Mutating a helical minibinder against a PilT protein domain protein

The starting design is a 73-residue helical minibinder that lays its first helix across a mostly hydrophobic patch on its target, a PilT protein domain protein from Pseudomonadota. All structures and binding effects here are computed, not measured.

Target sequence: MSGKYLVDTHILLWVLNADSRLSDHHRDIFLAGREVIISAVSVAEIAIKKSIGKVTLTGDVVDILRSNGIPILGINELHAARLEHLPLHHRDPFDRLLVAQAQIEGLTLVTADRQFSSYDVALV

Starting design: RRFRERSPMARLYAMVQGALRAGGQEAIDLFLSLSPEELRDLLAAADAGEDDSPDGIAEAAAEWFRRELERRR

Predicted complex (target, then binder):
């Protein structure tokens, strides 16, 4: 539980594109060999953003994740039900689902978005 | 135990760094467009190196990208 990390959508995209916005701190977490999980929520967000031209990521992110052995966490009914009880700090439904998943699964959320600190969730 | 087996996210990061070393954005765009078969070939090449560190994985991946970019010219 405490050794597993849920990586948010922006961090994943920064890794995939060699984006310099990825901090040394987050890079060091990955290099330390910690277990990293990607949410199906992030896969969906990327797919939608690609379809409307908001993200330039050619290819299939699922193929990349699976080829590297990176688990993709699906959304279940417990995750969805948790949304009812989350404070309304974020308007972005993708971000709210990531928080819900992190809470239900006991994961630490890897993110550069300080707005996540308003939730009861472990952050790095 | 090999680093690349214990650290899937670190391996992904290292391969992207390898692409960056080999050809910058052109190589990163290539990486993101690889078919499942081509991804398997890249992973095999990156894992074949004797240097198990993230930097060793990056260099092995970079060599694969250098050859692949040359082949496509």
């Amino acid at each position: 539980m405490s050794g597993k990390y849920l990586v948010d959508t922006h961090i994943l995209l920064w890794v995939l594109n060699a984006d310099s916005r990825l901090s040394d701190h987050h890079r060091d977490i990955f290099l330390a060999g910690r277990e990293v999980i990607i949410s199906a929520v992030s896969v969906a967000e990327i797919a939608i953003k690609k379809s409307i031209g908001k993200v330039t990521l050619t290819g299939d992110v699922v193929d990349i994740l699976r080829s590297n052995g990176i688990p993709i966490l699906g959304i279940n009914e417990l995750h969805a039900a948790r949304l009812e009880h989350l404070p309304l700090h974020h308007r972005d439904p993708f971000d709210r689902l990531l928080v819900a998943q992190a809470q239900i699964e006991g994961l630490t959320l890897v993110t550069a978005d300080r707005q996540f600190s308003s939730y009861d969730v472990a952050l790095v | 135990r090999r680093f690349r087996e214990r650290s899937p996210m670190a391996r992904l990061y290292a391969m992207v760094q390898g692409a960056l070393r080999a050809g910058g954005q052109e190589a990163i765009d290539l990486f993101l467009s690889l078919s499942p078969e081509e991804l398997r070939d890249l992973l095999a090449a990156a894992d074949a190196g004797e240097d198990d560190s993230p930097d060793g994985i990056a260099e092995a991946a970079a060599e694969w990208f250098r050859r692949e970019l040359e082949r496509r010219r």

On binder helix 1, Met9 meets target Phe30 and Val36, Leu12 sits among target Val15, Leu16, Asn68 and Ile70, and Tyr13 lies against target Val15, Leu22, Arg27 and Leu31. Binder Ile28 and Leu32 on helix 2, Leu39 on helix 3 and Pro54 on helix 4 extend the footprint.

The first mutant, L20A with D55E, is expected to bind more strongly than the starting design. Binder position 20, on helix 1, only grazes target Ala18 before and after, and position 55, on helix 4, has no lasting contact either way. Elsewhere, binder Met9 picks up target Ile38, and binder Gln25 gains a hydrogen bond to target Asn17. The benefit may be indirect, and neither mutation can be credited alone. Both are kept, making this the current lead.

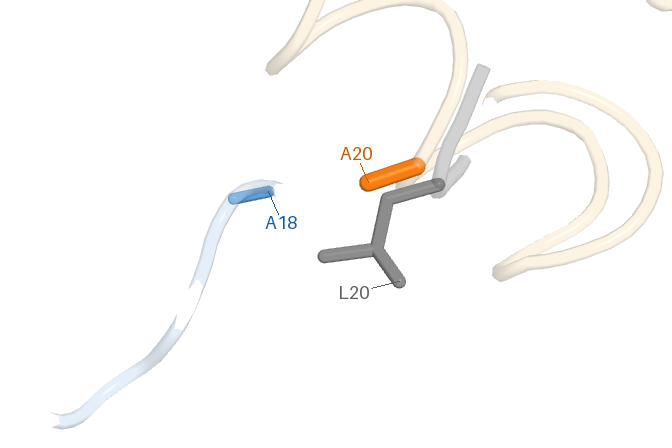
L20A beside target Ala18, with the old side chain in gray, the new one in orange and the target in blue. Dashes in these pictures mark polar contacts in a single prediction; the discussion ignores those that don't recur across predictions.

Following P8L, the complex shows impaired binding in the model. Either residue, early in helix 1, rests against target Gly69, but binder Ser7 loses a hydrogen bond to the backbone of target Arg34. Proline often suits the first turn of a helix, so its rigidity may help here.

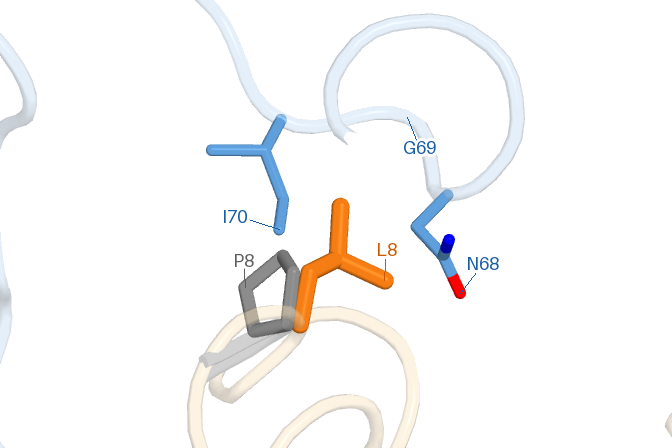
P8L with target Asn68, Gly69 and Ile70.

The prediction for M15L is essentially unaltered binding. Both side chains only brush target Asn68 from helix 1. Binder Ser7 loses its hydrogen bond and binder Met9 leaves target Ile38, which suggests that neither contact is crucial. The current lead stays, as it does after any tie or loss.

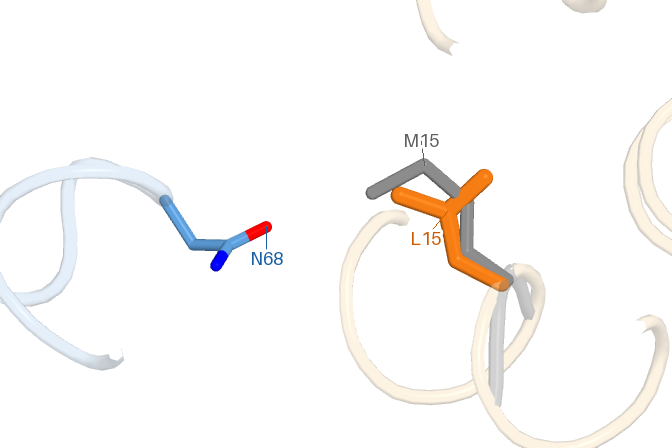
M15L beside target Asn68.

Binding after V16M with L39E is predicted to be reduced. Binder residue 16 shifts from target Ala18 to Leu16, while binder Leu12 and Leu32 both lose that leucine, perhaps crowded out by the longer methionine. Binder Glu39 trades packing against target Ser67 for hydrogen bonds to Ser67 and Asn68. Either mutation could be responsible.

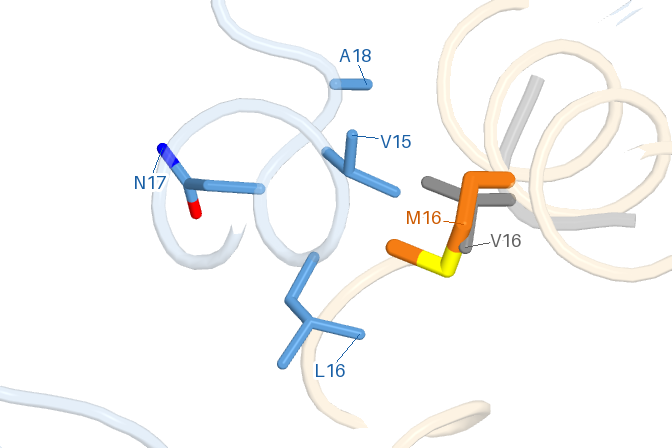
V16M with target Val15, Leu16, Asn17 and Ala18.

L12H with Q25S is expected to strongly disfavor complex formation. Binder His12 keeps the leucine's contacts with target Leu16 and Ile70 and adds a hydrogen bond to Asn68, while binder Ser25, on helix 2, loses the glutamine's bond to target Asn17. A polar ring among hydrophobic side chains may cost more than its hydrogen bond repays, though this pair cannot establish that.

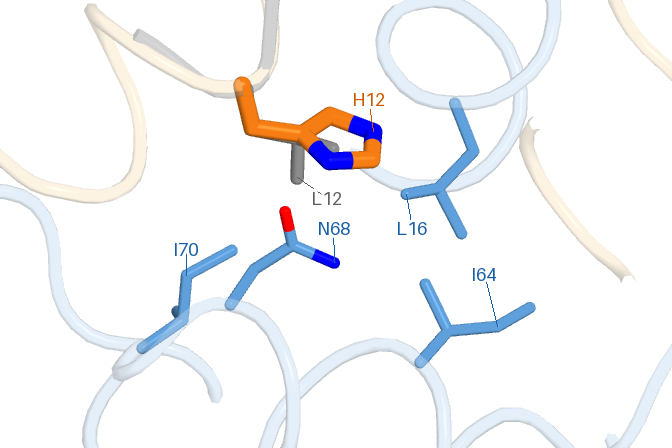
L12H with target Leu16, Ile64, Asn68 and Ile70.

Next comes L12H alone, and its computed binding is far weaker than the current lead's. The histidine touches target Leu16 and Asn68 but gives up Ile70, and binder Leu32 loses target Leu16. This mutation is therefore enough for a large loss, probably because the site prefers an aliphatic side chain.

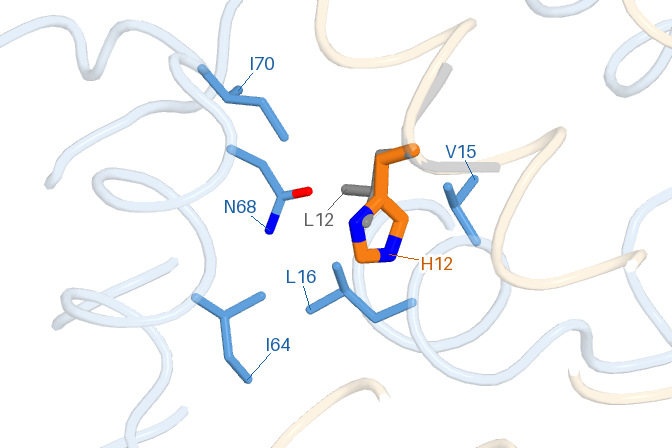
L12H with target Val15, Leu16, Ile64, Asn68 and Ile70.

The mutant combining I28Y and F31R is expected to bind far more weakly than the current lead. On helix 2, Tyr28 loses the isoleucine's contact with target Asn17, and Arg31 skims target Leu16 and Thr58 where phenylalanine skimmed Asn68. Binder Met9, Tyr13 and Gln25 also shed contacts. Added bulk and charge may unsettle the helix, but their effects cannot be separated.

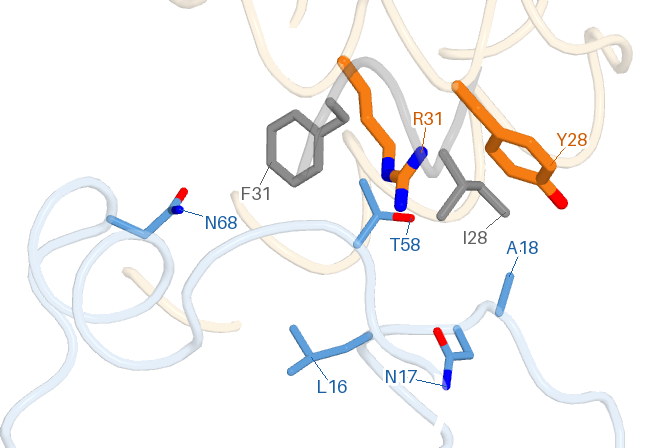
I28Y and F31R with target Leu16, Asn17, Ala18, Thr58 and Asn68.

Following Y13F with I28S, the modelled complex shows impaired binding. Binder Phe13 keeps the ring's neighbors and adds target Phe30, but without the hydroxyl it loses a hydrogen bond to target Arg27. The small binder Ser28 lets go of target Asn17, as does binder Gln25. Either mutation could account for the drop.

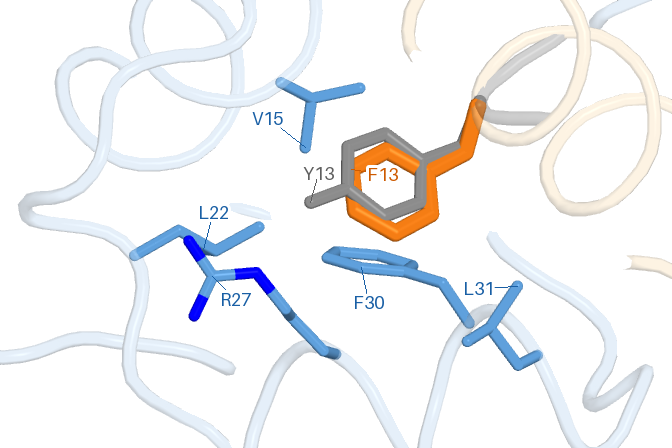
Y13F with target Val15, Leu22, Arg27, Phe30 and Leu31.

For L12I, the model gives weaker binding. The binder's isoleucine retains target Ile70 but exchanges Leu16 for Asn68, and binder Asp29 loses a hydrogen bond to target Thr58. Since isoleucine is just as greasy as leucine but branches closer to the backbone, shape appears to matter too.

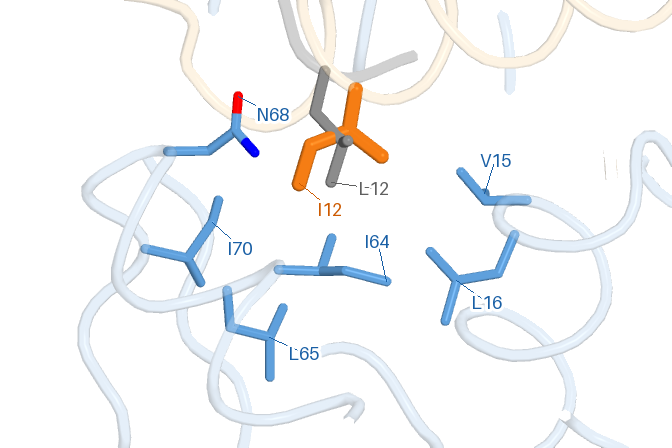
L12I with target Val15, Leu16, Ile64, Leu65, Asn68 and Ile70.

Predicted binding after F31D is reduced. Binder Phe31 only grazes target Asn68, and aspartate makes no stable contact, so direct contacts explain little. The ring may instead support the binder's own fold, a job a charged group would do poorly.

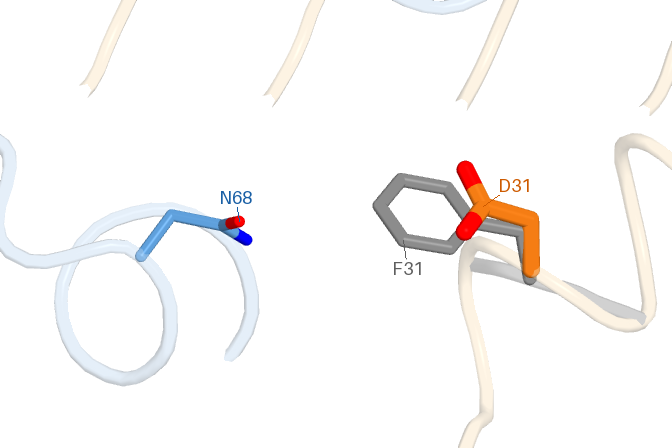
F31D beside target Asn68.

L39K is predicted to leave complex formation about the same. The leucine on helix 3 rests against target Ser67, whereas lysine only flicks past target Asp63 and Ser67. This polar stretch apparently does not require a hydrophobic partner.

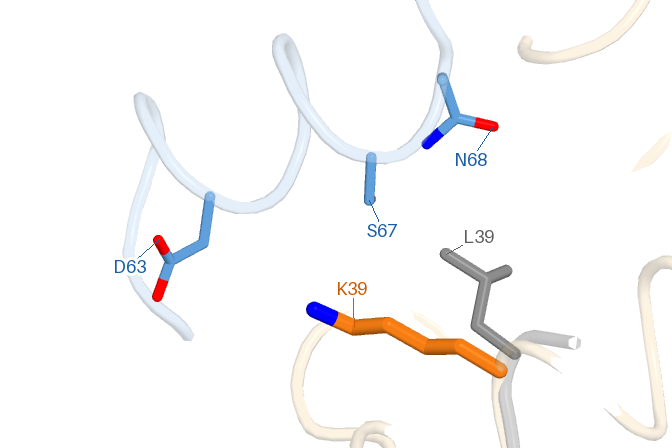
L39K with target Asp63, Ser67 and Asn68.

The next mutant pairs P8W with L32M, and its modelled binding is far weaker than the current lead's. Binder Trp8 spreads from target Gly69 onto Ile70 and Pro71, and binder Met32 adds target Leu57, but binder Tyr13 loses target Leu31. The bulky tryptophan may displace helix 1, although it is not tested alone.

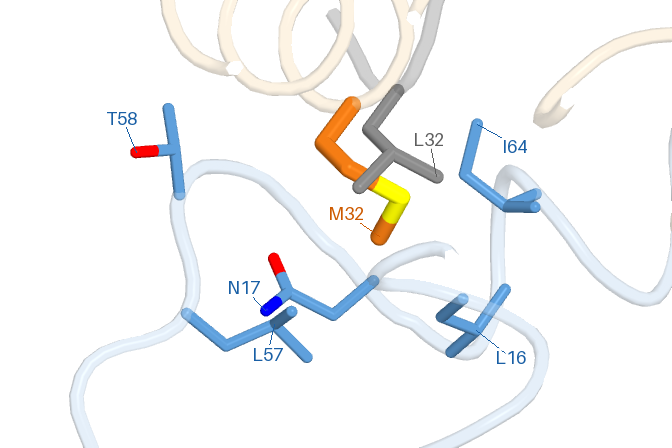
L32M with target Leu16, Asn17, Leu57, Thr58 and Ile64.

The A14L mutant is expected to bind more strongly than the current lead. Alanine at this helix 1 position has no lasting target contact, while leucine reaches target Leu31, plausibly covering more of that hydrophobic side chain. The gain comes despite losing the hydrogen bonds from binder Ser7 and Gln25 and the contact of binder Met9 with target Ile38. A14L joins L20A and D55E in the current lead.

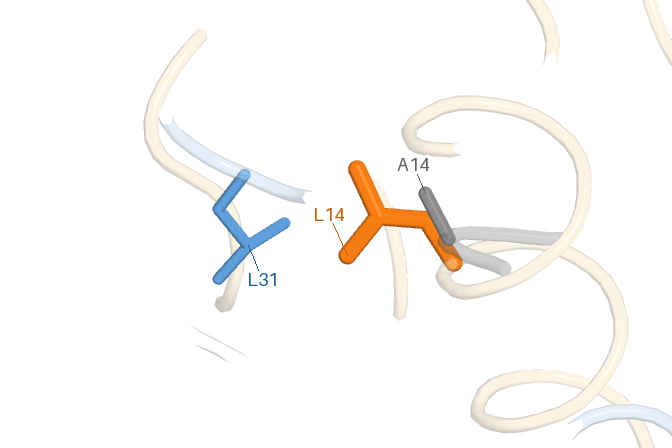
A14L beside target Leu31.

Following A60R, the complex shows roughly unchanged binding in the model. Neither side chain engages the target from this spot on helix 4, so the new charge presumably has nothing to act on.

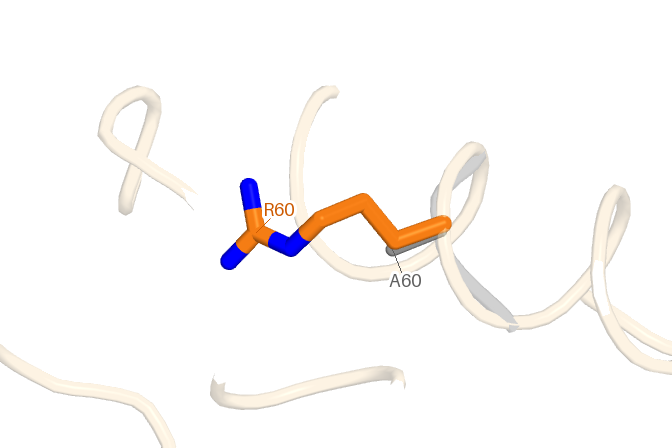
A60R, with no target residue near enough to draw.

The prediction for L14Y is impaired binding. Tyrosine still contacts target Leu31, but binder Pro54 no longer does. Leucine seems long enough to reach, unlike alanine, without crowding its neighbors as a ring might.

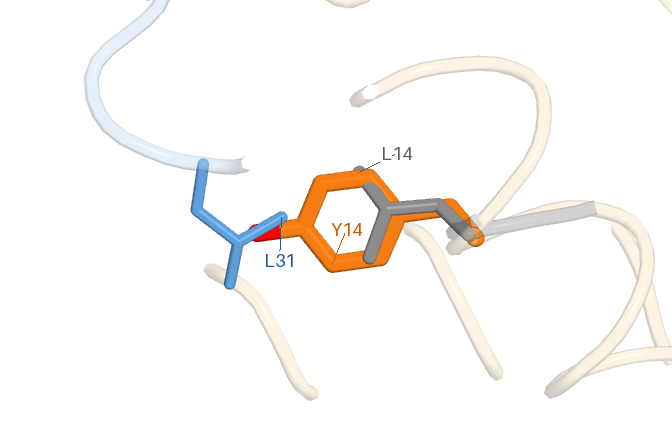
L14Y beside target Leu31.

Binding after A20F is computed to be about the same. Phenylalanine turns a glancing touch on target Ala18 into proper packing, but that small side chain probably offers too little surface to reward the bulk.

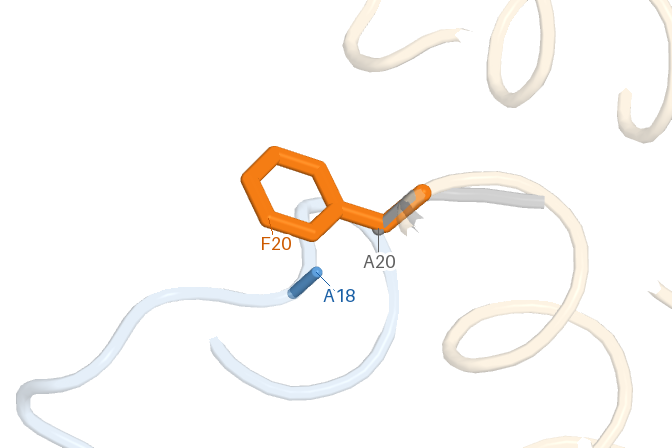
A20F beside target Ala18.

L32M is expected to leave complex formation largely unaffected. Methionine keeps target Thr58 and Ile64 and adds Leu16, so it seems an adequate hydrophobic substitute. This points to P8W as the trouble in the earlier pair, although the background now includes A14L.

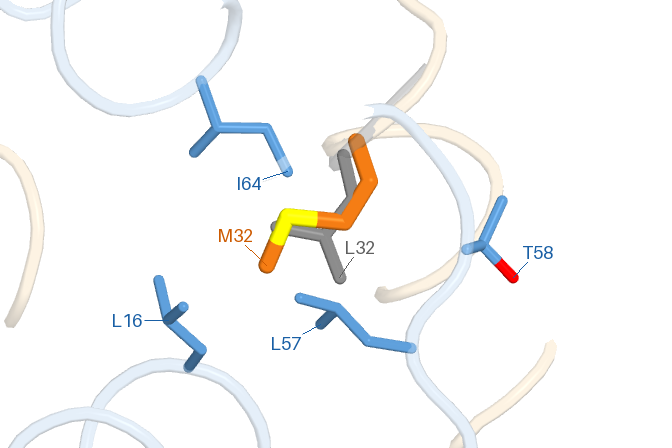
L32M with target Leu16, Leu57, Thr58 and Ile64.

Next is P54F, whose predicted binding is on par with the current lead's. Both residues lean on target Leu31 from helix 4, and the larger ring finds no new partner.

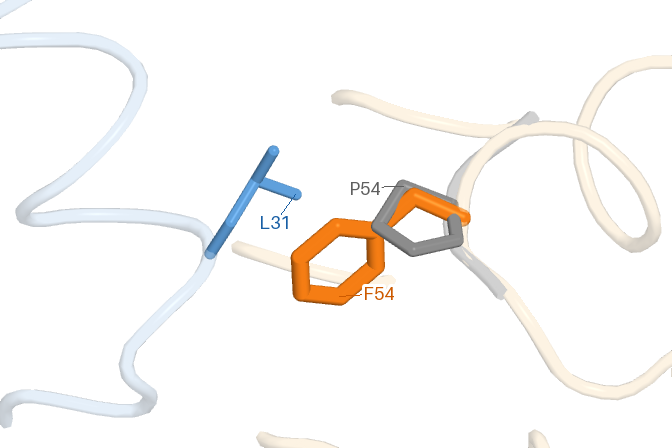
P54F beside target Leu31.

The mutant carrying L12A and F31L is expected to bind far more weakly than the current lead. Binder Ala12 touches only target Asn68, abandoning Leu16 and Ile70, while binder position 31 loses its faint contact with Asn68. A vacated hydrophobic site fits the other position 12 results, but F31L may contribute.

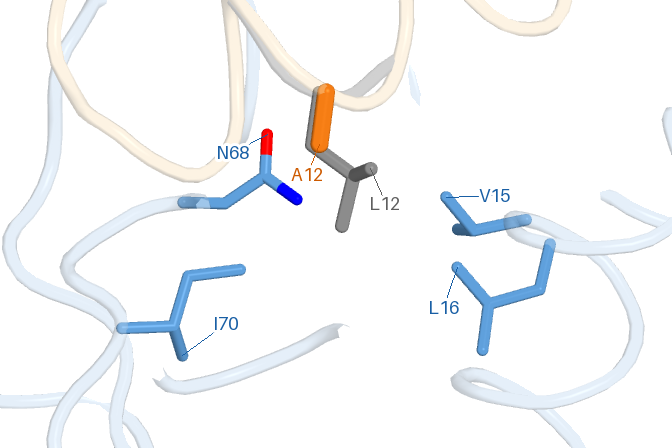
L12A with target Val15, Leu16, Asn68 and Ile70.

The best design overall carries A14L, L20A and D55E. It is predicted to bind far better than the start, and its interface is modelled with confidence.

Final design: RRFRERSPMARLYLMVQGAARAGGQEAIDLFLSLSPEELRDLLAAADAGEDDSPEGIAEAAAEWFRRELERRR

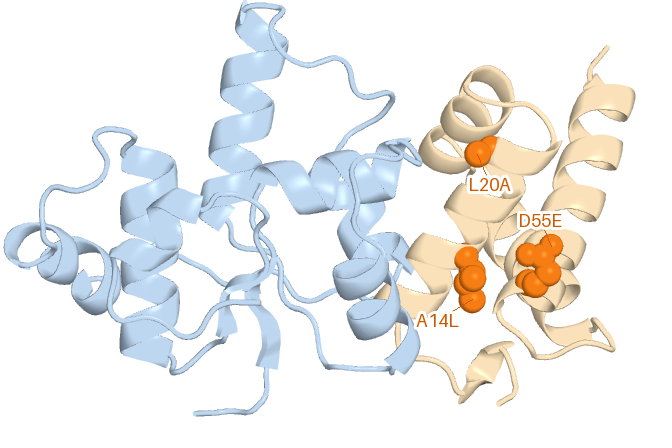
The final complex, with the target in pale blue, the binder in pale orange and the A14L, L20A and D55E side chains as orange spheres.

Against this target, the predictions favor a hydrophobic face on binder helix 1 with carefully sized side chains. The clearest preferences are leucine at position 12, against target Leu16 and Ile70, and leucine at 14, against target Leu31. Binder Pro8 is worth keeping, and Met9, Ala10, Tyr13 and Val16 complete the face, though none of those is mutated alone. On helix 2, the favored design has Ile28 against target Asn17, Asp29 bonded to target Thr58, leucine or methionine at 32 against target Thr58 and Ile64, and Phe31 as a possible support for the fold.

Binder positions 20, 39, 54 and 60 tolerate the single substitutions tried. The predictions argue against polar, beta-branched or probably very small residues at 12, large hydrophobes at 8, tyrosine at 14 and charge at 31. Extra contacts alone do not ensure better predicted binding, especially when existing hydrophobic packing is lost along the way.